# Antibody Fv variants against a small CPxCG-related zinc finger protein

The target is a small CPxCG-related zinc finger protein.

Target sequence: MNDCDECRDIVQGQAGAQGHARLISLGDVRSLAVVKGRARQEAFVCSTCAAEWDYIHATRGERAGWFRQ

Starting Fv, numbered sequentially along each chain: VH: EVQLVQSGAEVKKPGASVKVSCKASGYTFTDRLMHWVRQAPGQGLEWIGGIIIDENFAFYRRKFQGRVTMTADTSTSTVYMELSSLRSEDTAVYYCARSMSVRSPFGYWGQGTLVTVSS VL: DVQVTQSPSSLSASVGDRVTITCRSSESVIGLLGTNGLSWYLHKPGKAPQLLIYEASNRLSGVPDRFSGSGSGTDFTLTISSLQPEDFATYYCQQYLSYPYTFGQGTKVEIK

Modelled complex:
Amino acid sequence: MNDCDECRDIVQGQAGAQGHARLISLGDVRSLAVVKGRARQEAFVCSTCAAEWDYIHATRGERAGWFRQ
Amino acid sequence: EVQLVQSGAEVKKPGASVKVSCKASGYTFTDRLMHWVRQAPGQGLEWIGGIIIDENFAFYRRKFQGRVTMTADTSTSTVYMELSSLRSEDTAVYYCARSMSVRSPFGYWGQGTLVTVSS
Amino acid sequence: DVQVTQSPSSLSASVGDRVTITCRSSESVIGLLGTNGLSWYLHKPGKAPQLLIYEASNRLSGVPDRFSGSGSGTDFTLTISSLQPEDFATYYCQQYLSYPYTFGQGTKVEIK
């Protein structure tokens, strides 16, 4: 995978860390089955390098922030 | 109620291009993606790529990079897939498919479009 | 890329038989929040593929309860508890954890 420089600069696993302007939100990842208590997961794709990212919108104490797929 | 209706069958010669359309109706989705999948005779299903409709941004499986172009017309709810430099191994049924949500499997499929590439 | 491999490639069975199809992925398909990105489809010639099972084990609404999925991580099974005449088809597993989405090569279930 040849991530662009902006994707390489993303700080992973840290709540509130910035993404970058070329990440296109695909919307929230939803289970087709109801799964209670799950943090909001938003999927992204980079328009420069097509890297897949998820952002976990946790409130605190959870695995939150950006995760490279 | 959700329907994906594709354009009709095509017969092409090697080296030509084909453009297949997929019109969506019955909007209840949060997923902005449309995907394309093909099946060659005697073969399994193969994902070609997808398009983020409202961004008109497409991404493709590596083997198709450079030969495939996907575009969207949001005013008509129609997505197009164009495959160029056709070869006999591109003979296949081409499907558009839509996820039921982001990062989910394909719950909605078009009826398929047979593209035949022969001399 | 994540590869998925099905077994067997084909099988012959009679109405009423129990049918088991396996799918193995080259990497774990468990997502960040613990769900398996694996689905099963039924495909008949001249028809579009039909989604049966998502997240490894969940039946899509309207799919008969004779279809069940199981497994996690890399090893998955589709079971048809009592095969019906309409179940003679080719079955595909698919991983949807990451792009490119990949399908197994298919399992053709034929009438004996």

All structures here are computer models, and every effect on binding is predicted from them rather than measured.

## 1. VL S98T

The swap S98T in VL CDR-L3 is predicted to be neutral relative to the starting design, which serves as the reference. VL Ser98 only grazes target Glu52 and Gln69. Threonine keeps the hydroxyl, adds a methyl group and forms a hydrogen bond to Glu52. That bond may do little more than replace one with water. The reference keeps serine.

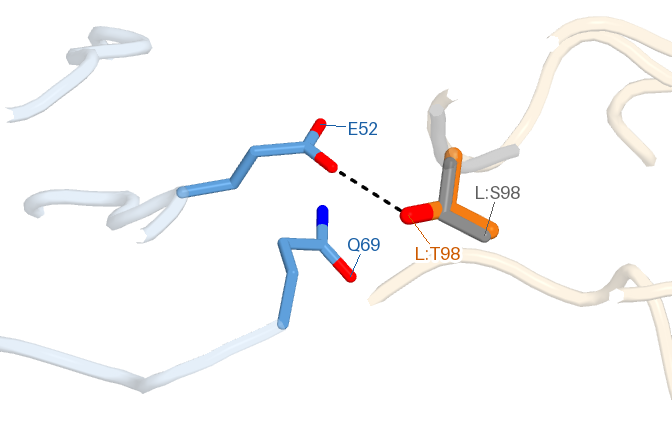
VL S98T beside target Glu52 and Gln69, with the old side chain in gray, the new one in orange and target residues in blue. In every panel, a dashed line is a polar contact in that particular model; only those that persist from model to model count as bonds in the text.

## 2. VH V102P

With V102P in VH CDR-H3, the variant scores above the reference. VH Val102 lies against target Leu26, Gly27, Asp28 and Val29, where a strand runs into a loop. Proline covers the same stretch and also reaches target Ala43. Elsewhere, VH Ser101 comes against target Arg30, while VL Glu55 loses a hydrogen bond to the backbone of target Leu32.

The proline ring restricts the backbone, so it may hold CDR-H3 in a suitable shape while filling this mostly nonpolar patch more completely. The swap is carried forward.

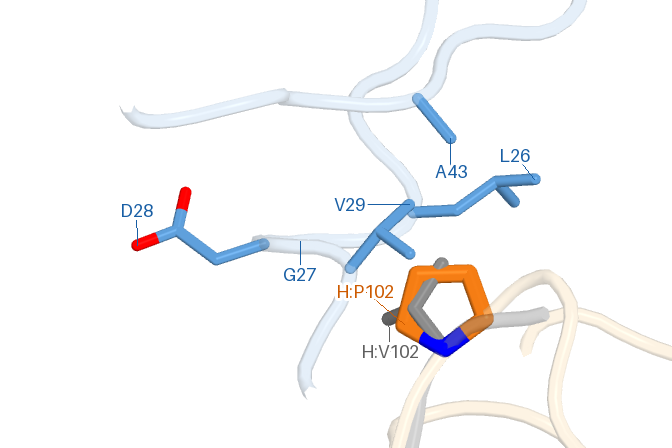
VH V102P with target Leu26, Gly27, Asp28, Val29 and Ala43.

## 3. VH I52Q

I52Q in VH CDR-H2 is expected to enhance affinity. Both side chains rest on target Leu26, and glutamine shows no new hydrogen bond, so the local contacts do not explain the gain. Further away, VL Leu97 now meets target Gln69 and VL Tyr99 meets target Leu26. VH Arg32 loses its hydrogen bond to the backbone of target Ser25, and VL Glu55 its packing against target Ser31. An unbranched, polar side chain may let the Fv settle differently. This variant becomes the reference.

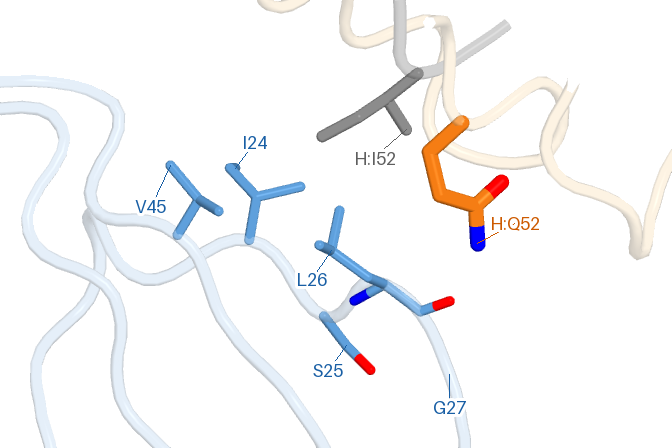
VH I52Q with target Ile24, Ser25, Leu26, Gly27 and Val45.

## 4. VH F57W and VL L33I

Combining F57W in VH CDR-H2 with L33I in VL CDR-L1 gives a variant that scores level with the reference. VH Trp57 covers target Ile24, Val45 and Ser47, just as phenylalanine does. VL Ile33 keeps leucine's contact with target Arg38 but gives up Ala39 and Ile56.

VH Arg32 gains contact with target Leu26 and Gly27, including a backbone hydrogen bond to Leu26, while VH Gln52 leaves Leu26 and VL Leu97 leaves target Gln69. Gains and losses may cancel, and the effects of the two swaps cannot be separated. Neither is kept.

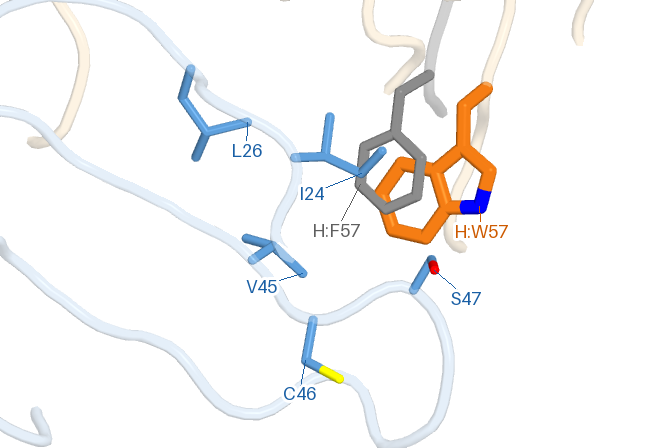
VH F57W with target Ile24, Leu26, Val45, Cys46 and Ser47.

## 5. VH R103Q

R103Q in VH CDR-H3 is predicted to be strongly deleterious. In the reference, VH Arg103 forms salt bridges with target Glu52 and Asp54 and lies against Val29 and Gln69. The variant cannot be placed reliably on the target, so its contacts are unknown. Glutamine is shorter and uncharged, which suggests that this acidic patch needs a long, positive partner. Arginine stays.

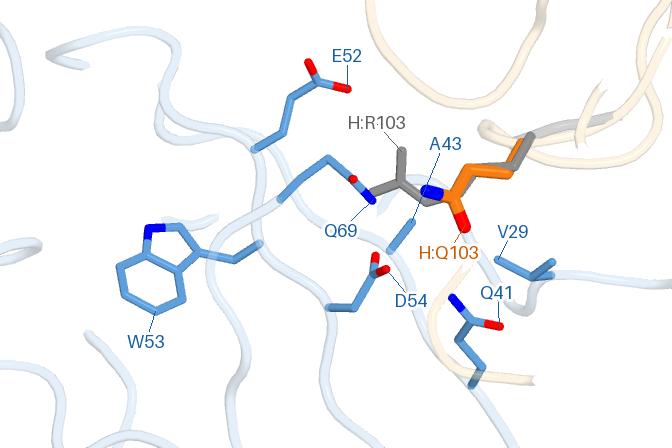
VH R103Q laid onto the reference pose, with target Val29, Glu52, Asp54 and Gln69.

## 6. VL Y99F

The variant carrying Y99F in VL CDR-L3 scores above the reference. Either ring sits against target Leu26, Val45 and Glu52, and the hydrogen bond from the VL backbone to Glu52 persists. The only added contact is between VH Phe59 and target Leu26. The tyrosine hydroxyl has no evident partner on the target, so removing it may avoid the cost of partly burying a polar group. VL Phe99 joins the reference.

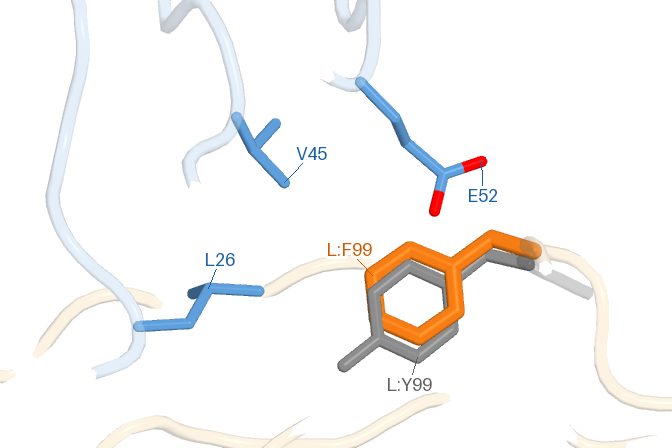
VL Y99F with target Leu26, Val45 and Glu52.

## 7. VH S101D

S101D in VH CDR-H3 is expected to reduce affinity. VH Ser101 touches target Val29 and Arg30 and hydrogen-bonds to the Arg30 backbone. Aspartate makes a salt bridge with the Arg30 side chain but loses both the backbone bond and the Val29 contact.

Packing also lapses at target Leu26, Leu32 and Arg38, from VH Phe59, VH Met100 and VL Leu33 respectively, despite new contacts at target Ser25 and Ser31. A small hydroxyl probably fits beside this loop better than a carboxylate, which is costly to strip of water. Serine is retained.

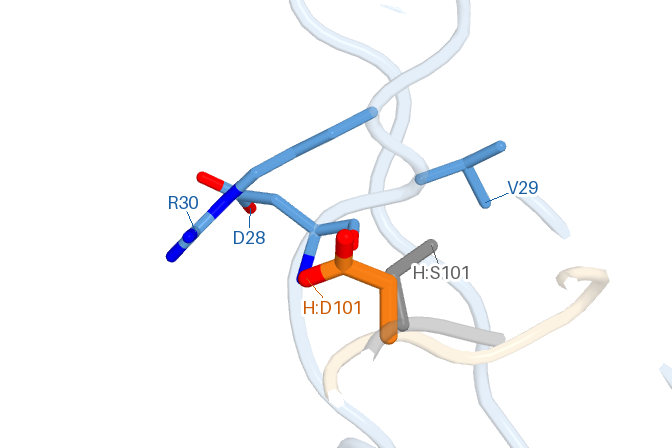
VH S101D with target Asp28, Val29 and Arg30.

## 8. VH Q52L and VH F57M

Together, Q52L and F57M in VH CDR-H2 score below the reference. VH Leu52 touches target Leu26 as glutamine does. VH Met57 keeps target Ile24 and Ser47 but misses Val45, which the phenyl ring reaches. VL Phe99 also loses Val45 and VH Glu55 loses Ile24, although VH Arg32 regains its bond to the backbone of target Ser25. Thinner coverage of the hydrophobic strand surface is a plausible cause, but neither swap can be blamed alone. Both are dropped.

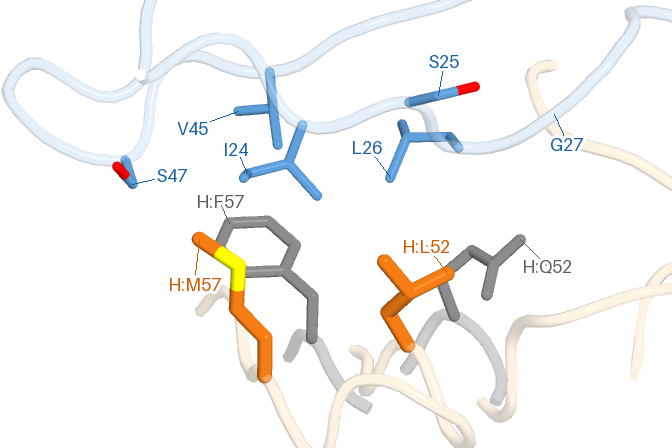
VH Q52L and F57M with target Ile24, Leu26, Val45 and Ser47.

## 9. VH R103N

With R103N in VH CDR-H3, the variant scores far below the reference. Modelling yields no dependable arrangement of the complex. Asparagine is even shorter than glutamine and likewise cannot reproduce arginine's salt bridges to target Glu52 and Asp54. The two amides together suggest that polarity alone is insufficient, though they do not distinguish the need for charge from the need for reach. The reference is unchanged.

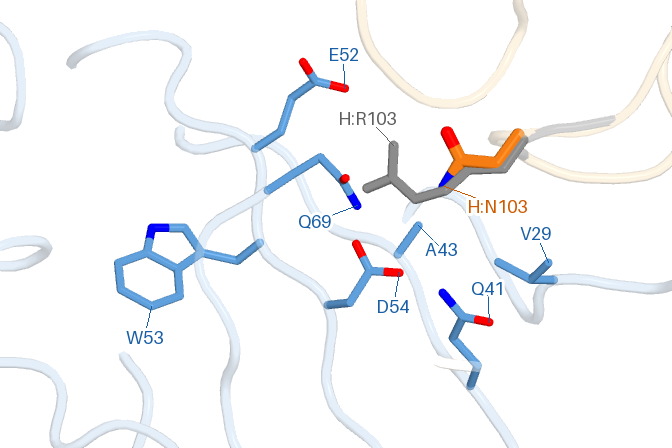
VH R103N laid onto the reference pose, with target Val29, Glu52, Asp54 and Gln69.

## 10. VH F57Y

F57Y in VH CDR-H2 is expected to reduce affinity sharply. VH Phe57 lies across target Ile24, Val45 and Ser47, whereas the tyrosine model is too uncertain to assign contacts. Bulk alone seems an unlikely explanation, since tryptophan is tolerated in the paired swap of variant 4. A hydroxyl at the ring's tip might clash or be buried without a partner. Phenylalanine stays.

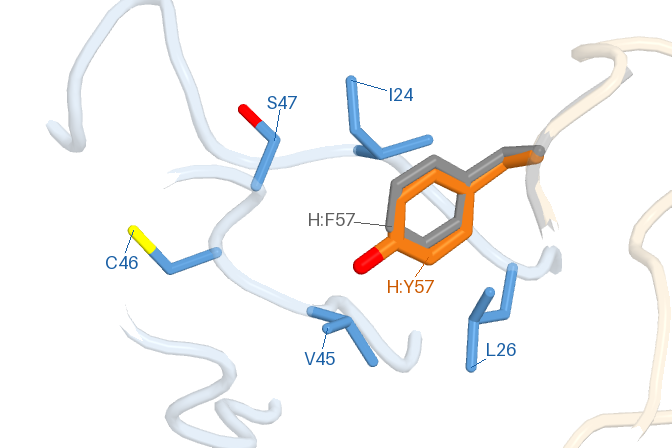
VH F57Y laid onto the reference pose, with target Ile24, Leu26, Val45 and Ser47.

## 11. VH M100E and VL G37Y

The pairing of M100E in VH CDR-H3 with G37Y in VL CDR-L1 is predicted to be beneficial. VH Glu100 preserves methionine's contact with target Leu32 and adds a hydrogen bond from its own backbone to target Arg30, with no salt bridge. VL Gly37 has no consistent target contact, and tyrosine there just brushes target Val29 and Gln41.

VH Ser101 and VH Arg103 both lose contact with Val29, and the arginine gives up its salt bridge to target Glu52, so that bridge appears dispensable here. The gain could come from the new backbone bond, from tyrosine filling space, or from both. The swaps are carried forward as a pair.

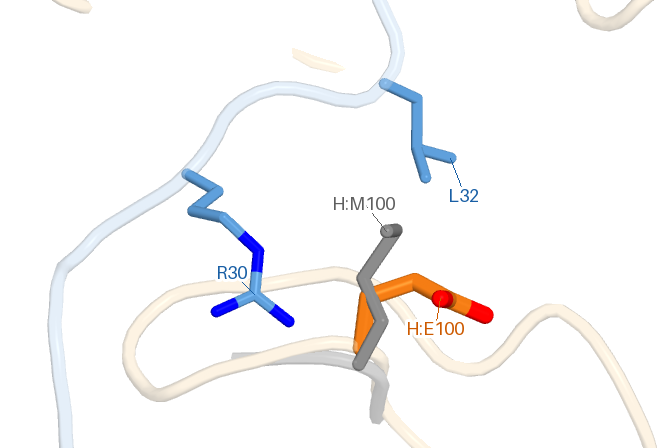
VH M100E with target Arg30 and Leu32.

## 12. VH L33V

The L33V variant, altered in VH CDR-H1, scores below the reference. Leucine and valine both make only marginal contact with target Leu26, so direct contacts explain little. VH Phe59 loses its hold on Leu26, while the backbone of VL Leu32 gains a hydrogen bond to target Arg63. The longer leucine may support neighboring binder side chains around Leu26, and it remains in the reference.

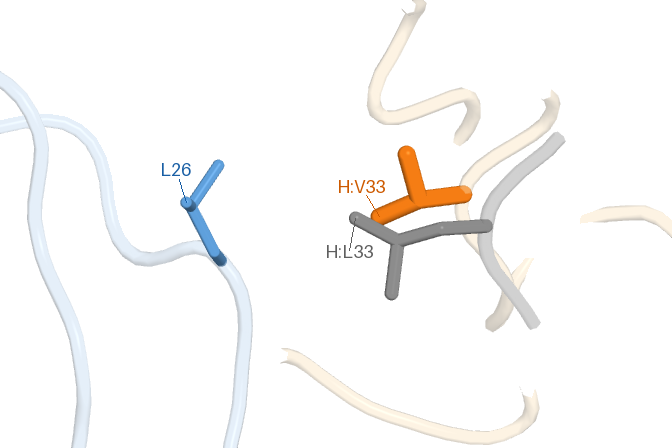
VH L33V with target Leu26.

## 13. VL F99R

Swapping in arginine at VL CDR-L3, F99R, is predicted to be deleterious. VL Arg99 retains the contacts with target Val45 and Glu52, including the backbone hydrogen bond, and adds a salt bridge to Glu52. However, both it and VH Phe59 lose contact with target Leu26. The new ion pair apparently does not repay the cost of placing a charge beside this hydrophobic patch. The swap is not kept.

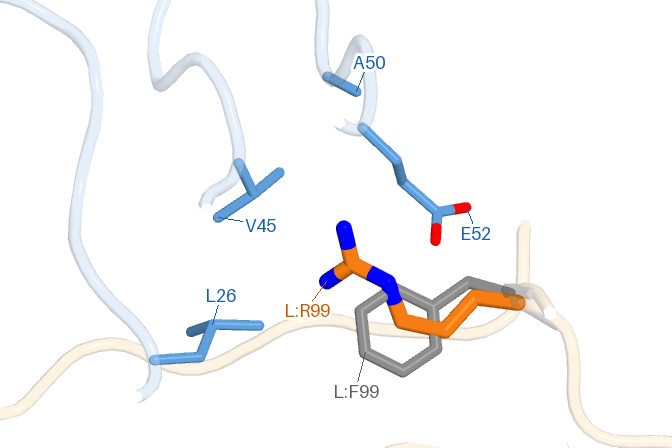
VL F99R with target Leu26, Val45, Ala50 and Glu52.

## 14. VH F57I

Reduced affinity is expected from F57I in VH CDR-H2. Phenylalanine spans target Ile24, Val45 and Ser47, but isoleucine reaches only Ile24, and VL Phe99 loses Val45 as well. This resembles the methionine-containing variant 8 and suggests that the site favors the breadth of a flat ring over hydrophobicity alone. The reference keeps VH Phe57.

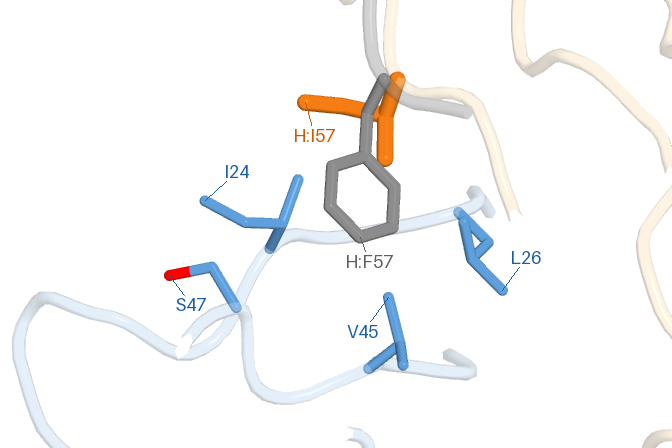
VH F57I with target Ile24, Leu26, Val45 and Ser47.

## 15. VH Q52Y

Q52Y in VH CDR-H2 scores below the reference. Tyrosine meets target Leu26 as glutamine does, but other contacts loosen: VH Phe57 leaves target Ser47, VH Phe59 leaves target Leu26, and VH Glu100 leaves target Leu32. A hydrogen bond appears between the VL Leu32 backbone and target Arg63. The large ring may crowd its neighbors and shift the fit. Glutamine is retained.

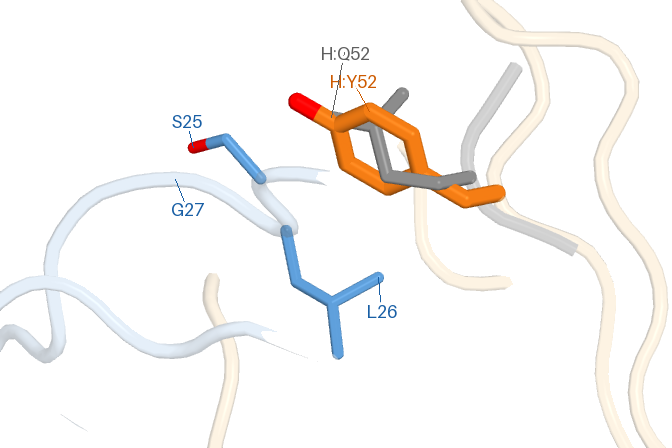
VH Q52Y with target Ser25, Leu26 and Gly27.

## 16. VL F99H

F99H in VL CDR-L3 is predicted to be neutral. Histidine keeps the packing and backbone hydrogen bond to target Glu52 but loses phenylalanine's contacts with target Leu26 and Val45. VH Phe57 picks up Leu26, which may compensate. Given the tyrosine and arginine results, a compact ring may matter more here than any single hydrophobic contact. With no clear gain, VL Phe99 stays.

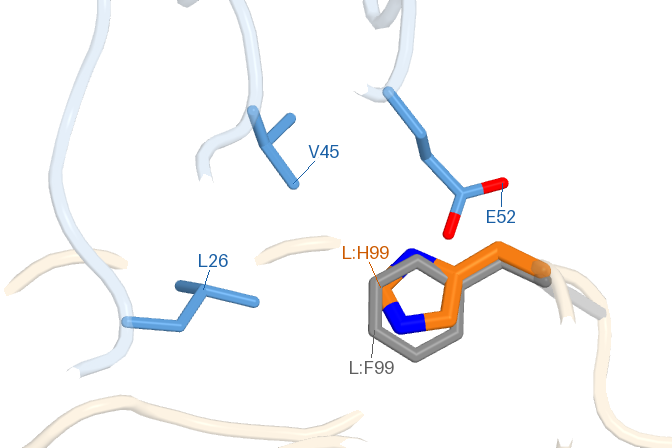
VL F99H with target Leu26, Val45 and Glu52.

## The final reference and what the predictions favor

Variant 11 is the best design of the series. It carries VH I52Q, M100E and V102P with VL G37Y and Y99F, scores far above the starting design, and has a confidently modelled interface.

Final sequence: VH: EVQLVQSGAEVKKPGASVKVSCKASGYTFTDRLMHWVRQAPGQGLEWIGGIQIDENFAFYRRKFQGRVTMTADTSTSTVYMELSSLRSEDTAVYYCARSESPRSPFGYWGQGTLVTVSS VL: DVQVTQSPSSLSASVGDRVTITCRSSESVIGLLGTNYLSWYLHKPGKAPQLLIYEASNRLSGVPDRFSGSGSGTDFTLTISSLQPEDFATYYCQQYLSFPYTFGQGTKVEIK

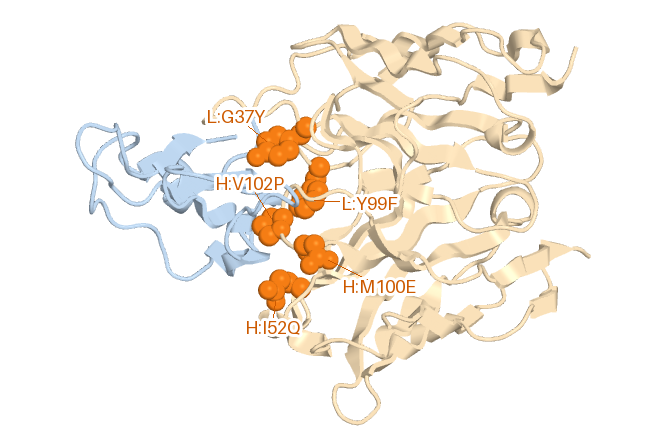
The whole final complex, with the target in pale blue, the binder in pale orange and side chains that differ from the start as orange spheres.

The predictions favor close coverage of the hydrophobic strand surface formed by target Ile24, Leu26 and Val45. Phenylalanines at VH 57, VH 59 and VL 99 supply it, with histidine a comparable option at VL 99. Around target Leu26, the preferred residues are proline at VH 102, glutamine at VH 52 and leucine at VH 33.

At the acidic patch, the models strongly favor arginine at VH 103, which in the final design pairs with target Asp54 and hydrogen-bonds to Gln69. Along the target loop from Arg30 to Ala33, they favor a small hydrogen-bonding serine at VH 101. VH Glu100 also meets this loop, though its benefit is seen only together with VL Tyr37. VH Pro105, VL Tyr54 and VL Glu55 line the same loop, and VL Leu32 and VL Leu33 cover target Ile56, but none of these five is tested on its own.

The predictions argue against neutral amides at VH 103 and tyrosine at VH 57 most strongly. They also disfavor isoleucine at VH 57 and tyrosine at VH 52 or VL 99. Salt bridges that come at the expense of existing fit, as with aspartate at VH 101 or arginine at VL 99, are expected to reduce affinity.